# An antibody on the strands and helices of HypA

The surface this antibody covers runs across the β-strands of HypA, taking in exposed charges, a leucine and stretches of open backbone, and extends onto a helix bearing methionines. The target is the hydrogenase maturation nickel metallochaperone from Pseudomonadota, and the binder is an Fv. All structures and binding effects described here come from a predictive model, and none from laboratory measurement.

Target sequence: MHEAHLMKDFIHKIEQIAVQEKAKKVTSVRVWLGALTNMSSAHFMEHFMQSSVGTIAEGALVETVISTDFLDKNAQNIIIDSLEVDL

Starting Fv: VH: QVQLQESGPGLVKPSETLSVTCTVSGGSSINRKFEYGWIRQPPGKGLEWIGSIDDDGSTNYNPSLKSRVTISVDTSKNQFSLKLSSVTAADTAVYYCARGPEPVRDSNGNLLGNPFYHWGQGTLVTVSS VL: DIQMTQSPSTLSASVGDSVTITCRASQSIDDNLAWYQQKPGKAPKLLIYKASYRYSGVPSRFSGSGSGTEFTLTISSLQPDDFATYYCQQYDTLSATFGQGTKLEIK

Predicted structure:
Amino acid sequence: MHEAHLMKDFIHKIEQIAVQEKAKKVTSVRVWLGALTNMSSAHFMEHFMQSSVGTIAEGALVETVISTDFLDKNAQNIIIDSLEVDL
Amino acid sequence: QVQLQESGPGLVKPSETLSVTCTVSGGSSINRKFEYGWIRQPPGKGLEWIGSIDDDGSTNYNPSLKSRVTISVDTSKNQFSLKLSSVTAADTAVYYCARGPEPVRDSNGNLLGNPFYHWGQGTLVTVSS
Amino acid sequence: DIQMTQSPSTLSASVGDSVTITCRASQSIDDNLAWYQQKPGKAPKLLIYKASYRYSGVPSRFSGSGSGTEFTLTISSLQPDDFATYYCQQYDTLSATFGQGTKLEIK
Repeated sequence: MHEAHLMKDFIHKIEQIAVQEKAKKVTSVRVWLGALTNMSSAHFMEHFMQSSVGTIAEGALVETVISTDFLDKNAQNIIIDSLEVDL
Repeated sequence: QVQLQESGPGLVKPSETLSVTCTVSGGSSINRKFEYGWIRQPPGKGLEWIGSIDDDGSTNYNPSLKSRVTISVDTSKNQFSLKLSSVTAADTAVYYCARGPEPVRDSNGNLLGNPFYHWGQGTLVTVSS
Repeated sequence: DIQMTQSPSTLSASVGDSVTITCRASQSIDDNLAWYQQKPGKAPKLLIYKASYRYSGVPSRFSGSGSGTEFTLTISSLQPDDFATYYCQQYDTLSATFGQGTKLEIK
């Protein structure tokens, strides 16, 4: 349930940025995974594939960066590290 | 929409330098850096990666071509270029520019490569007298 | 240097068939593999990245699998538009390597 909420918020943030940029498609995204989220790359990718269906982020090339810093202020969060869109 | 377009002379004489420039237009990004690659394809044959360059100018070249290859980037013009010296008929090919995400590091700190999801249409360069 | 070997070199099939193309790496590349489709006179188009994830706009009849040294691309319910040459590419290292290609011919 916590992971589903994080993923929903993450995709919502991507959609907000895409609207601001007047984008037609999200082509790539790099995701920073906080150390306290306990997500592997494969785990994140599975959730993202399922949750992004029907959104502007569907089919984007996704890469993950996993933090090992449990003292990071964002250790419990999923952060957009970088994003690319087609206009 | 992101577009990549190759430009350069279609004919190059043997022993001279082949030069192709790729111009990137369109798209939008937030903090995104890219890897820019040159890939060639001799007529009727497969794909061969020539080399890549990132936005910071760091290069990586195919070891079999490394002594003859120079790739450069000019971010102020959204361009990156290929020079291949001392060409022969074997260098006749369609030359593609392509773009993918900047390399990431694995858990051991080694740089991984990248797939290429934006491609130019390709330009044929013929090496002939 | 990592060598990528595709099989078969040429494959003939009918519309509606399911086909599988194999790509073998000379050493483990984990899941750092991409598949491309190329039609005559056109640039390659990314189909699959990270061995199994479809890129944007790729029909669900395309699926990729594998890790380590053995990888497959499966096309179910083959369509006329699927006539093309298919390439794998490893990206486990900065020195990209492509397989030699598999030409898929529709009967």

Residues are numbered sequentially along each chain, without an antibody numbering scheme. Each design is built on, and compared with, the best one so far, called the template.

## The heavy-chain loops and light-chain CDR-L2

Heavy-chain S29 rests against target E84, and heavy-chain P115 grazes target L61. Should S29->L/P115->L be avoided?

Yes, predicted binding drops steeply. The model cannot place this antibody reliably, so there are no contacts to show which mutation is responsible.

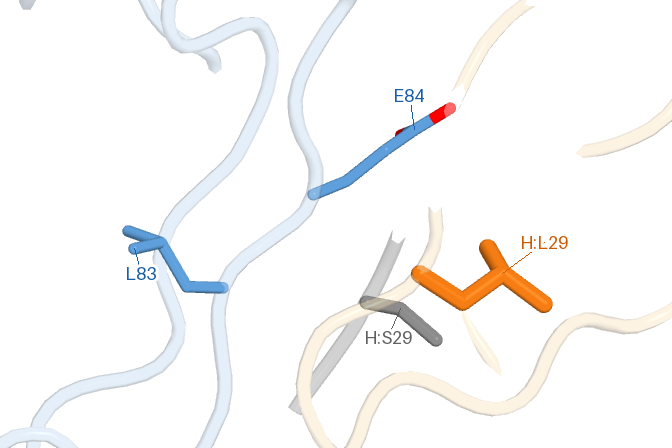
Heavy-chain S29->L near target L83 and E84, with the old side chain gray, the new one orange and target residues blue. In every panel, a dashed line is a polar contact in that particular model; the discussion ignores those that don't recur across predictions.

Heavy-chain N31 lies against target S82, while light-chain Y53 covers target M45 and M49. Is N31->T/Y53->R harmful or helpful to the complex?

Very harmful, in the prediction, and no dependable pose emerges. Replacing an aromatic ring with a charge beside methionines is a plausible cause, though the threonine may contribute.

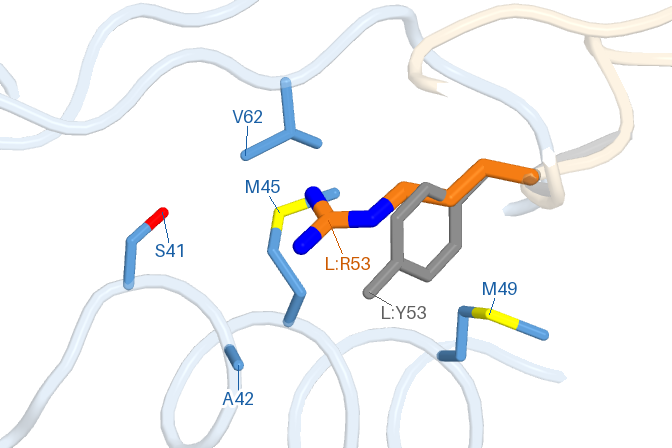
Light-chain Y53->R, overlaid on the template's pose, with target S41, A42, M45, M49 and V62.

Light-chain Y55 leans on target L61. Were the binder to carry Y55->K, how would it fare?

Likely far worse than the template. The binding mode becomes uncertain after this mutation alone, suggesting that the leucine needs a broad, largely nonpolar partner. The starting Fv remains the template.

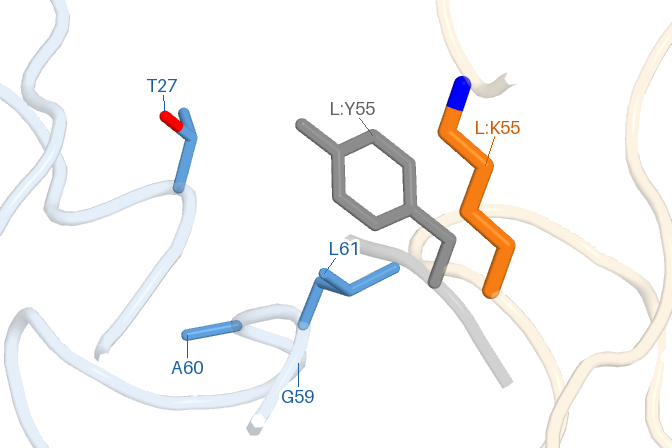
Light-chain Y55->K with target T27, G59, A60 and L61.

## The strand face and its flanking helices

Heavy-chain Y117, in CDR-H3, touches target S28, L61 and E84, hydrogen-bonding to the serine and the glutamate. Should Y117->L be avoided?

No, it boosts predicted binding, and this design becomes the template. The leucine keeps only the contact with target L61, while neighboring heavy-chain H118 picks up a hydrogen bond to target E84. The tyrosine's bonds seem dispensable, perhaps because a smaller residue lets the loop settle differently.

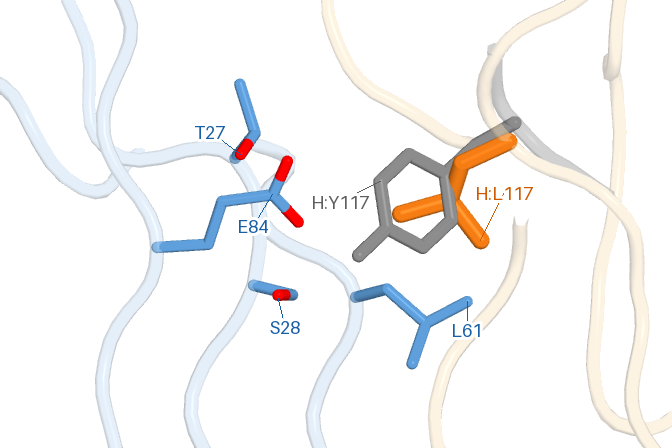
Heavy-chain Y117->L with target T27, S28, L61 and E84.

Heavy-chain S28, in CDR-H1, hydrogen-bonds to target E21, pairs backbones with target V85 and touches target L87. Light-chain Y53 still covers the target methionines. Does S28->T/Y53->W harm or help the complex?

It is predicted to do considerable harm. The threonine retains the backbone pairing and contacts target V85 and L87, but loses the bond to E21. The tryptophan spans target M45, E46 and M49. Either the lost bond or the larger ring could be at fault.

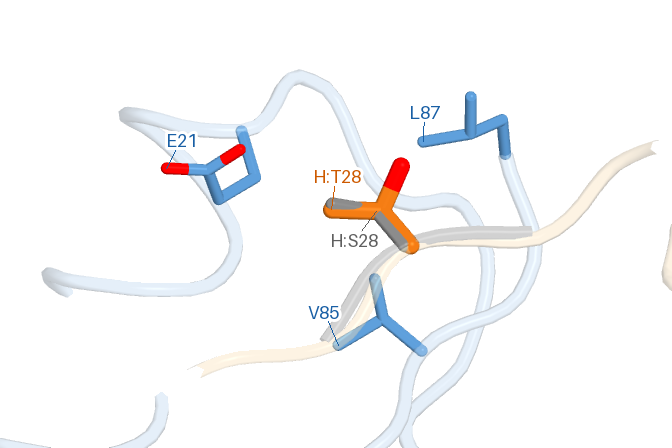
Heavy-chain S28->T with target E21, V85 and L87.

In the heavy chain, E102 bonds through its backbone to target R30, V104 brushes target R30 and E63, and L117 meets target L61. How would a binder carrying E102->R/V104->I/L117->F fare?

Likely much worse than the template, with no trustworthy placement. The new arginine may repel target R30, and phenylalanine returns a ring to heavy-chain position 117, but the effects cannot be separated.

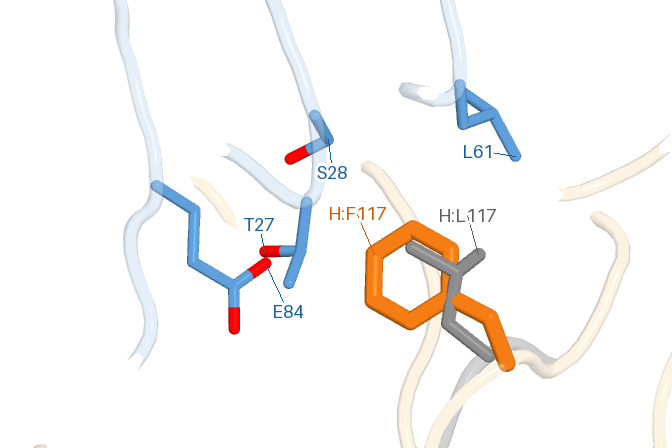
Heavy-chain L117->F, overlaid on the template's pose, with target T27, S28, L61 and E84.

## The methionine patch

Heavy-chain P115 only skims target L61, whereas light-chain Y53 lies against target M45 and M49. Should P115->A/Y53->G be avoided?

Yes, computed binding drops. The alanine skims the leucine as before, and the glycine scarcely reaches the methionines. Heavy-chain S28 also loses its bond to target E21. New contacts form, from heavy-chain N114 to target E63 and from light-chain Y49 and K50 to target V62 and M45 respectively, but apparently they do not make up for the losses.

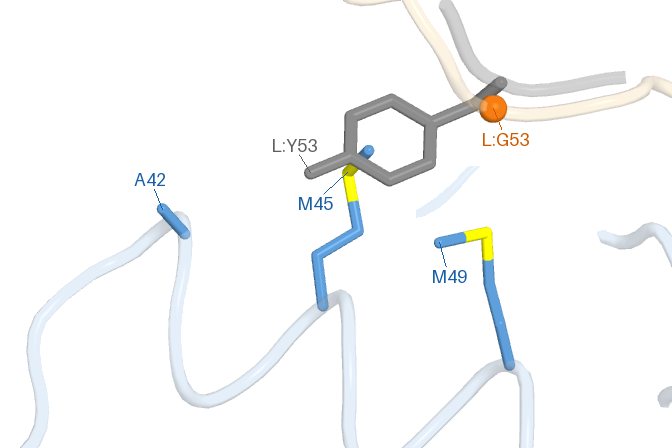
Light-chain Y53->G with target A42, M45 and M49.

Light-chain Y49, a framework residue, contacts target M45 and L61 and hydrogen-bonds to the backbone of target A60 and V62. Is Y49->R harmful or helpful?

Severely harmful, according to the model, which finds no convincing complex. A charged side chain probably cannot replace a ring among these nonpolar groups. The template still carries only heavy-chain Y117->L.

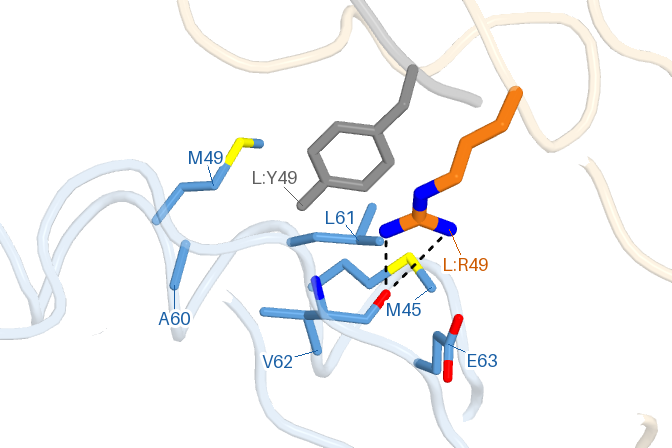
Light-chain Y49->R with target M45, M49, A60, L61, V62 and E63.

## Along the exposed backbone

Heavy-chain S28 hydrogen-bonds to target E21 beside the last strand, and heavy-chain V104 just reaches target R30 and E63. Were the binder to carry S28->R/V104->I, how would it compare?

Likely better than the template, and both mutations are carried forward. The arginine forms a salt bridge with target E21, keeps the backbone pairing with target V85, and lies along V85 and L87. The isoleucine sits more fully against target R30. Charge pairing and added packing may both help, though neither is tested alone.

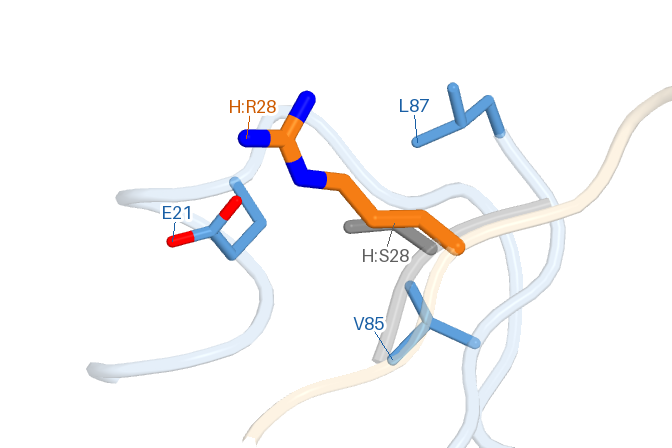
Heavy-chain S28->R with target E21, V85 and L87.

Heavy-chain N31 hydrogen-bonds to the backbone of target D81 and rests on target S82. Should N31->Y be avoided?

Yes, expected binding falls sharply. The tyrosine makes only glancing contact with those residues, and the hydrogen bond is gone. Heavy-chain I30 gains contact with target V85, but heavy-chain S29 leaves target E84. A short amide probably reaches this backbone in a way a long ring cannot.

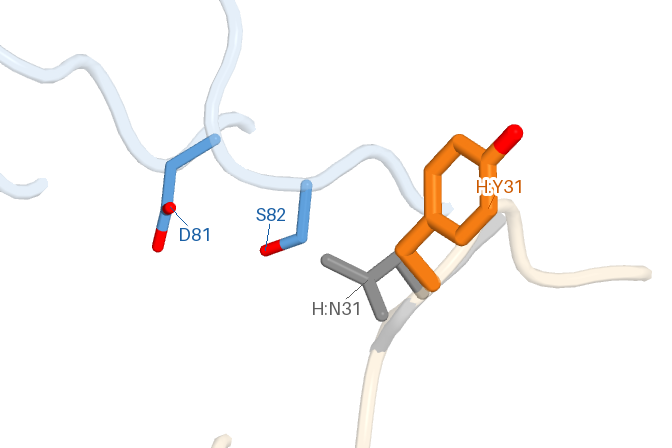
Heavy-chain N31->Y with target D81 and S82.

Heavy-chain I30 nestles against target E21 and L83, pairing backbones with the latter. Light-chain Y49 contacts target M45, A60 and L61 and bonds to the nearby backbone, while light-chain S56 pairs backbones with target G59. Is I30->Q/Y49->F/S56->E harmful or helpful?

The prediction is strongly unfavorable, and the pose is too uncertain to interpret. Losing the isoleucine's nonpolar packing or adding a charge beside the target loop could matter, but this design convicts no single mutation.

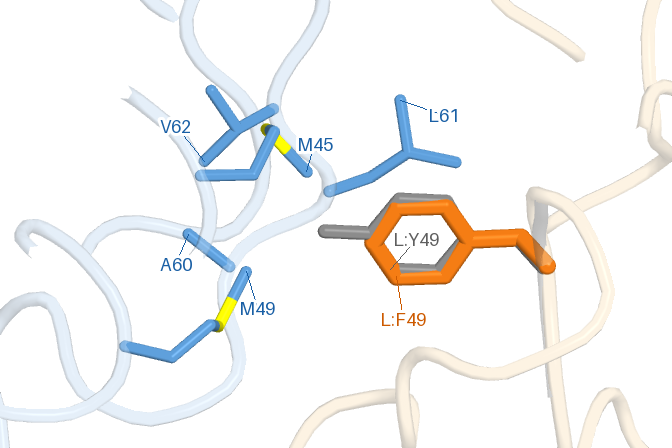
Light-chain Y49->F, overlaid on the template's pose, with target M45, M49, A60, L61 and V62.

## Around target L61 and R30

Heavy-chain L117 touches only target L61. With L117->Q, how would the binder fare?

Likely better than the template, which it replaces. Glutamine keeps that contact and adds hydrogen bonds to target S28 and the backbone of target T27. Heavy-chain R32 trades its own bond to target S28 for packing against that serine and target E84. A slender side chain with a polar tip appears to suit this partly polar site.

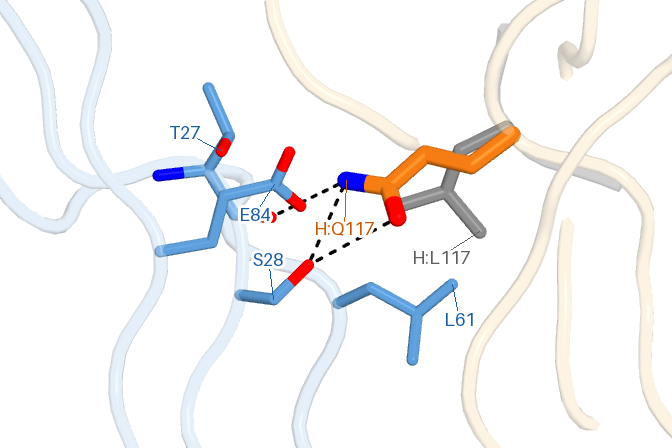
Heavy-chain L117->Q with target T27, S28, L61 and E84.

Heavy-chain F34 lies on target E84, and heavy-chain E102 holds target R30 by a salt bridge and a backbone hydrogen bond. Light-chain Y49 still bonds to the backbone of target A60 and V62. Should F34->H/E102->T/Y49->F be avoided?

No, modelled binding improves, and all three enter the template. The histidine hardly meets target E84, while the threonine hydrogen-bonds to target R30 through both side chain and backbone. The phenylalanine gives up the tyrosine's bonds but contacts target M45, M49, A60 and L61. Heavy-chain I30, I104 and P115 gain packing against target V85, E63 and L61 respectively. Credit cannot be divided, but the light-chain Y49 hydroxyl is evidently unnecessary in this setting.

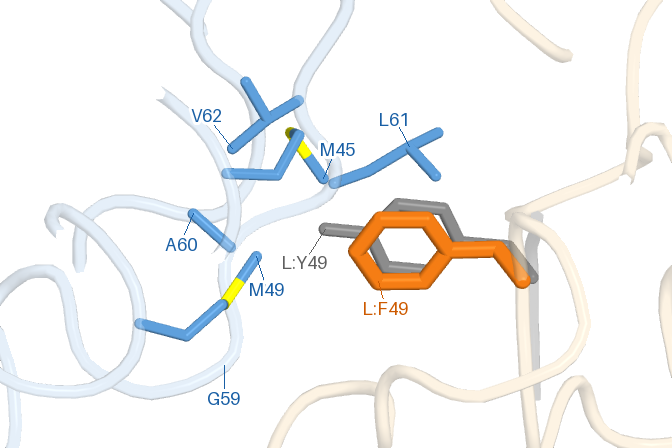
Light-chain Y49->F with target M45, M49, G59, A60, L61 and V62.

In the heavy chain, T102 bonds to target R30, I104 contacts target R30 and E63, and D106 has no lasting target partner. Does T102->K/I104->L/D106->N harm or help?

It harms predicted binding. The lysine keeps only the backbone bond, the leucine extends its contacts to target V65, and the asparagine stays unengaged. A positive charge beside target R30 is a reasonable suspect, consistent with the earlier arginine at this position, although both come with other mutations.

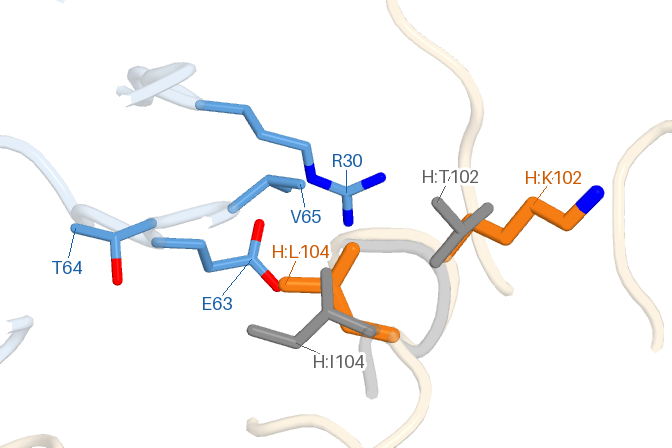
Heavy-chain T102->K/I104->L with target R30, E63, T64 and V65.

Heavy-chain Q117 bonds to target T27 and S28 and rests on target L61. Were the binder to carry Q117->Y, restoring the starting residue, how would it fare?

Likely far worse than the template, so glutamine stays. The tyrosine touches target S28 and L61 without hydrogen-bonding. Heavy-chain R32 and H34 gain bonds to target S28 and E84 respectively, but that arginine loses its salt bridge to target E63 and its contact with target L83. The ring may crowd its neighbors, which would also explain why leucine outperforms it.

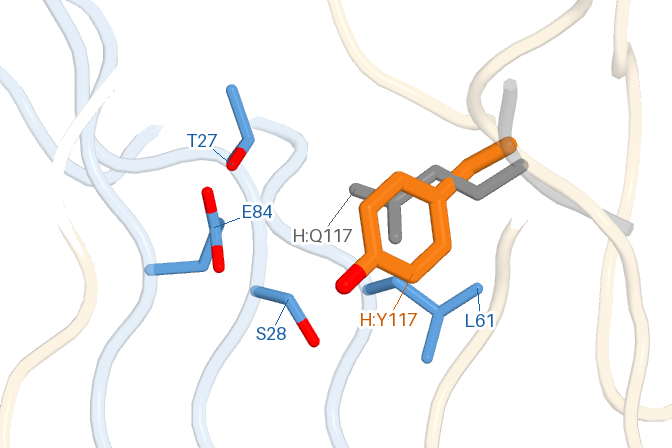
Heavy-chain Q117->Y with target T27, S28, L61 and E84.

## The whole interface

The best design combines heavy-chain S28->R/F34->H/E102->T/V104->I/Y117->Q with light-chain Y49->F. It is predicted to bind far better than the starting Fv, and its interface is modelled with confidence.

Final Fv: VH: QVQLQESGPGLVKPSETLSVTCTVSGGRSINRKHEYGWIRQPPGKGLEWIGSIDDDGSTNYNPSLKSRVTISVDTSKNQFSLKLSSVTAADTAVYYCARGPTPIRDSNGNLLGNPFQHWGQGTLVTVSS VL: DIQMTQSPSTLSASVGDSVTITCRASQSIDDNLAWYQQKPGKAPKLLIFKASYRYSGVPSRFSGSGSGTEFTLTISSLQPDDFATYYCQQYDTLSATFGQGTKLEIK

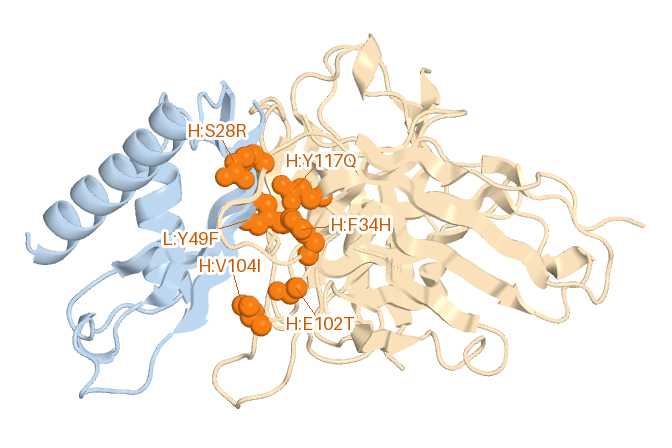
The final complex, with the target pale blue, the binder pale orange and side chains that differ from the start as orange spheres.

On HypA's strand face, the predictions favor glutamine at heavy-chain 117, touching target L61 while bonding to target T27 and S28. Single mutations rank it above leucine, and both above tyrosine. Near target R30, they favor heavy-chain T102 and I104, on the weaker evidence of combined mutations.

Along the target's last strand, the favored design pairs backbones through heavy-chain R28 and I30, with the arginine reaching target E21, and keeps a short amide at heavy-chain 31. Heavy-chain R32 and R99 form salt bridges with target E63 and E84, though neither is varied. Over target M45, M49 and L61, the predictions favor light-chain aromatic rings: F49, Y53 and Y55.

They argue most clearly against positive charges at light-chain 49 and 55 and against tyrosine at heavy-chain 31 and 117. More tentatively, they disfavor a positive charge at heavy-chain 102 and the replacement of light-chain Y53.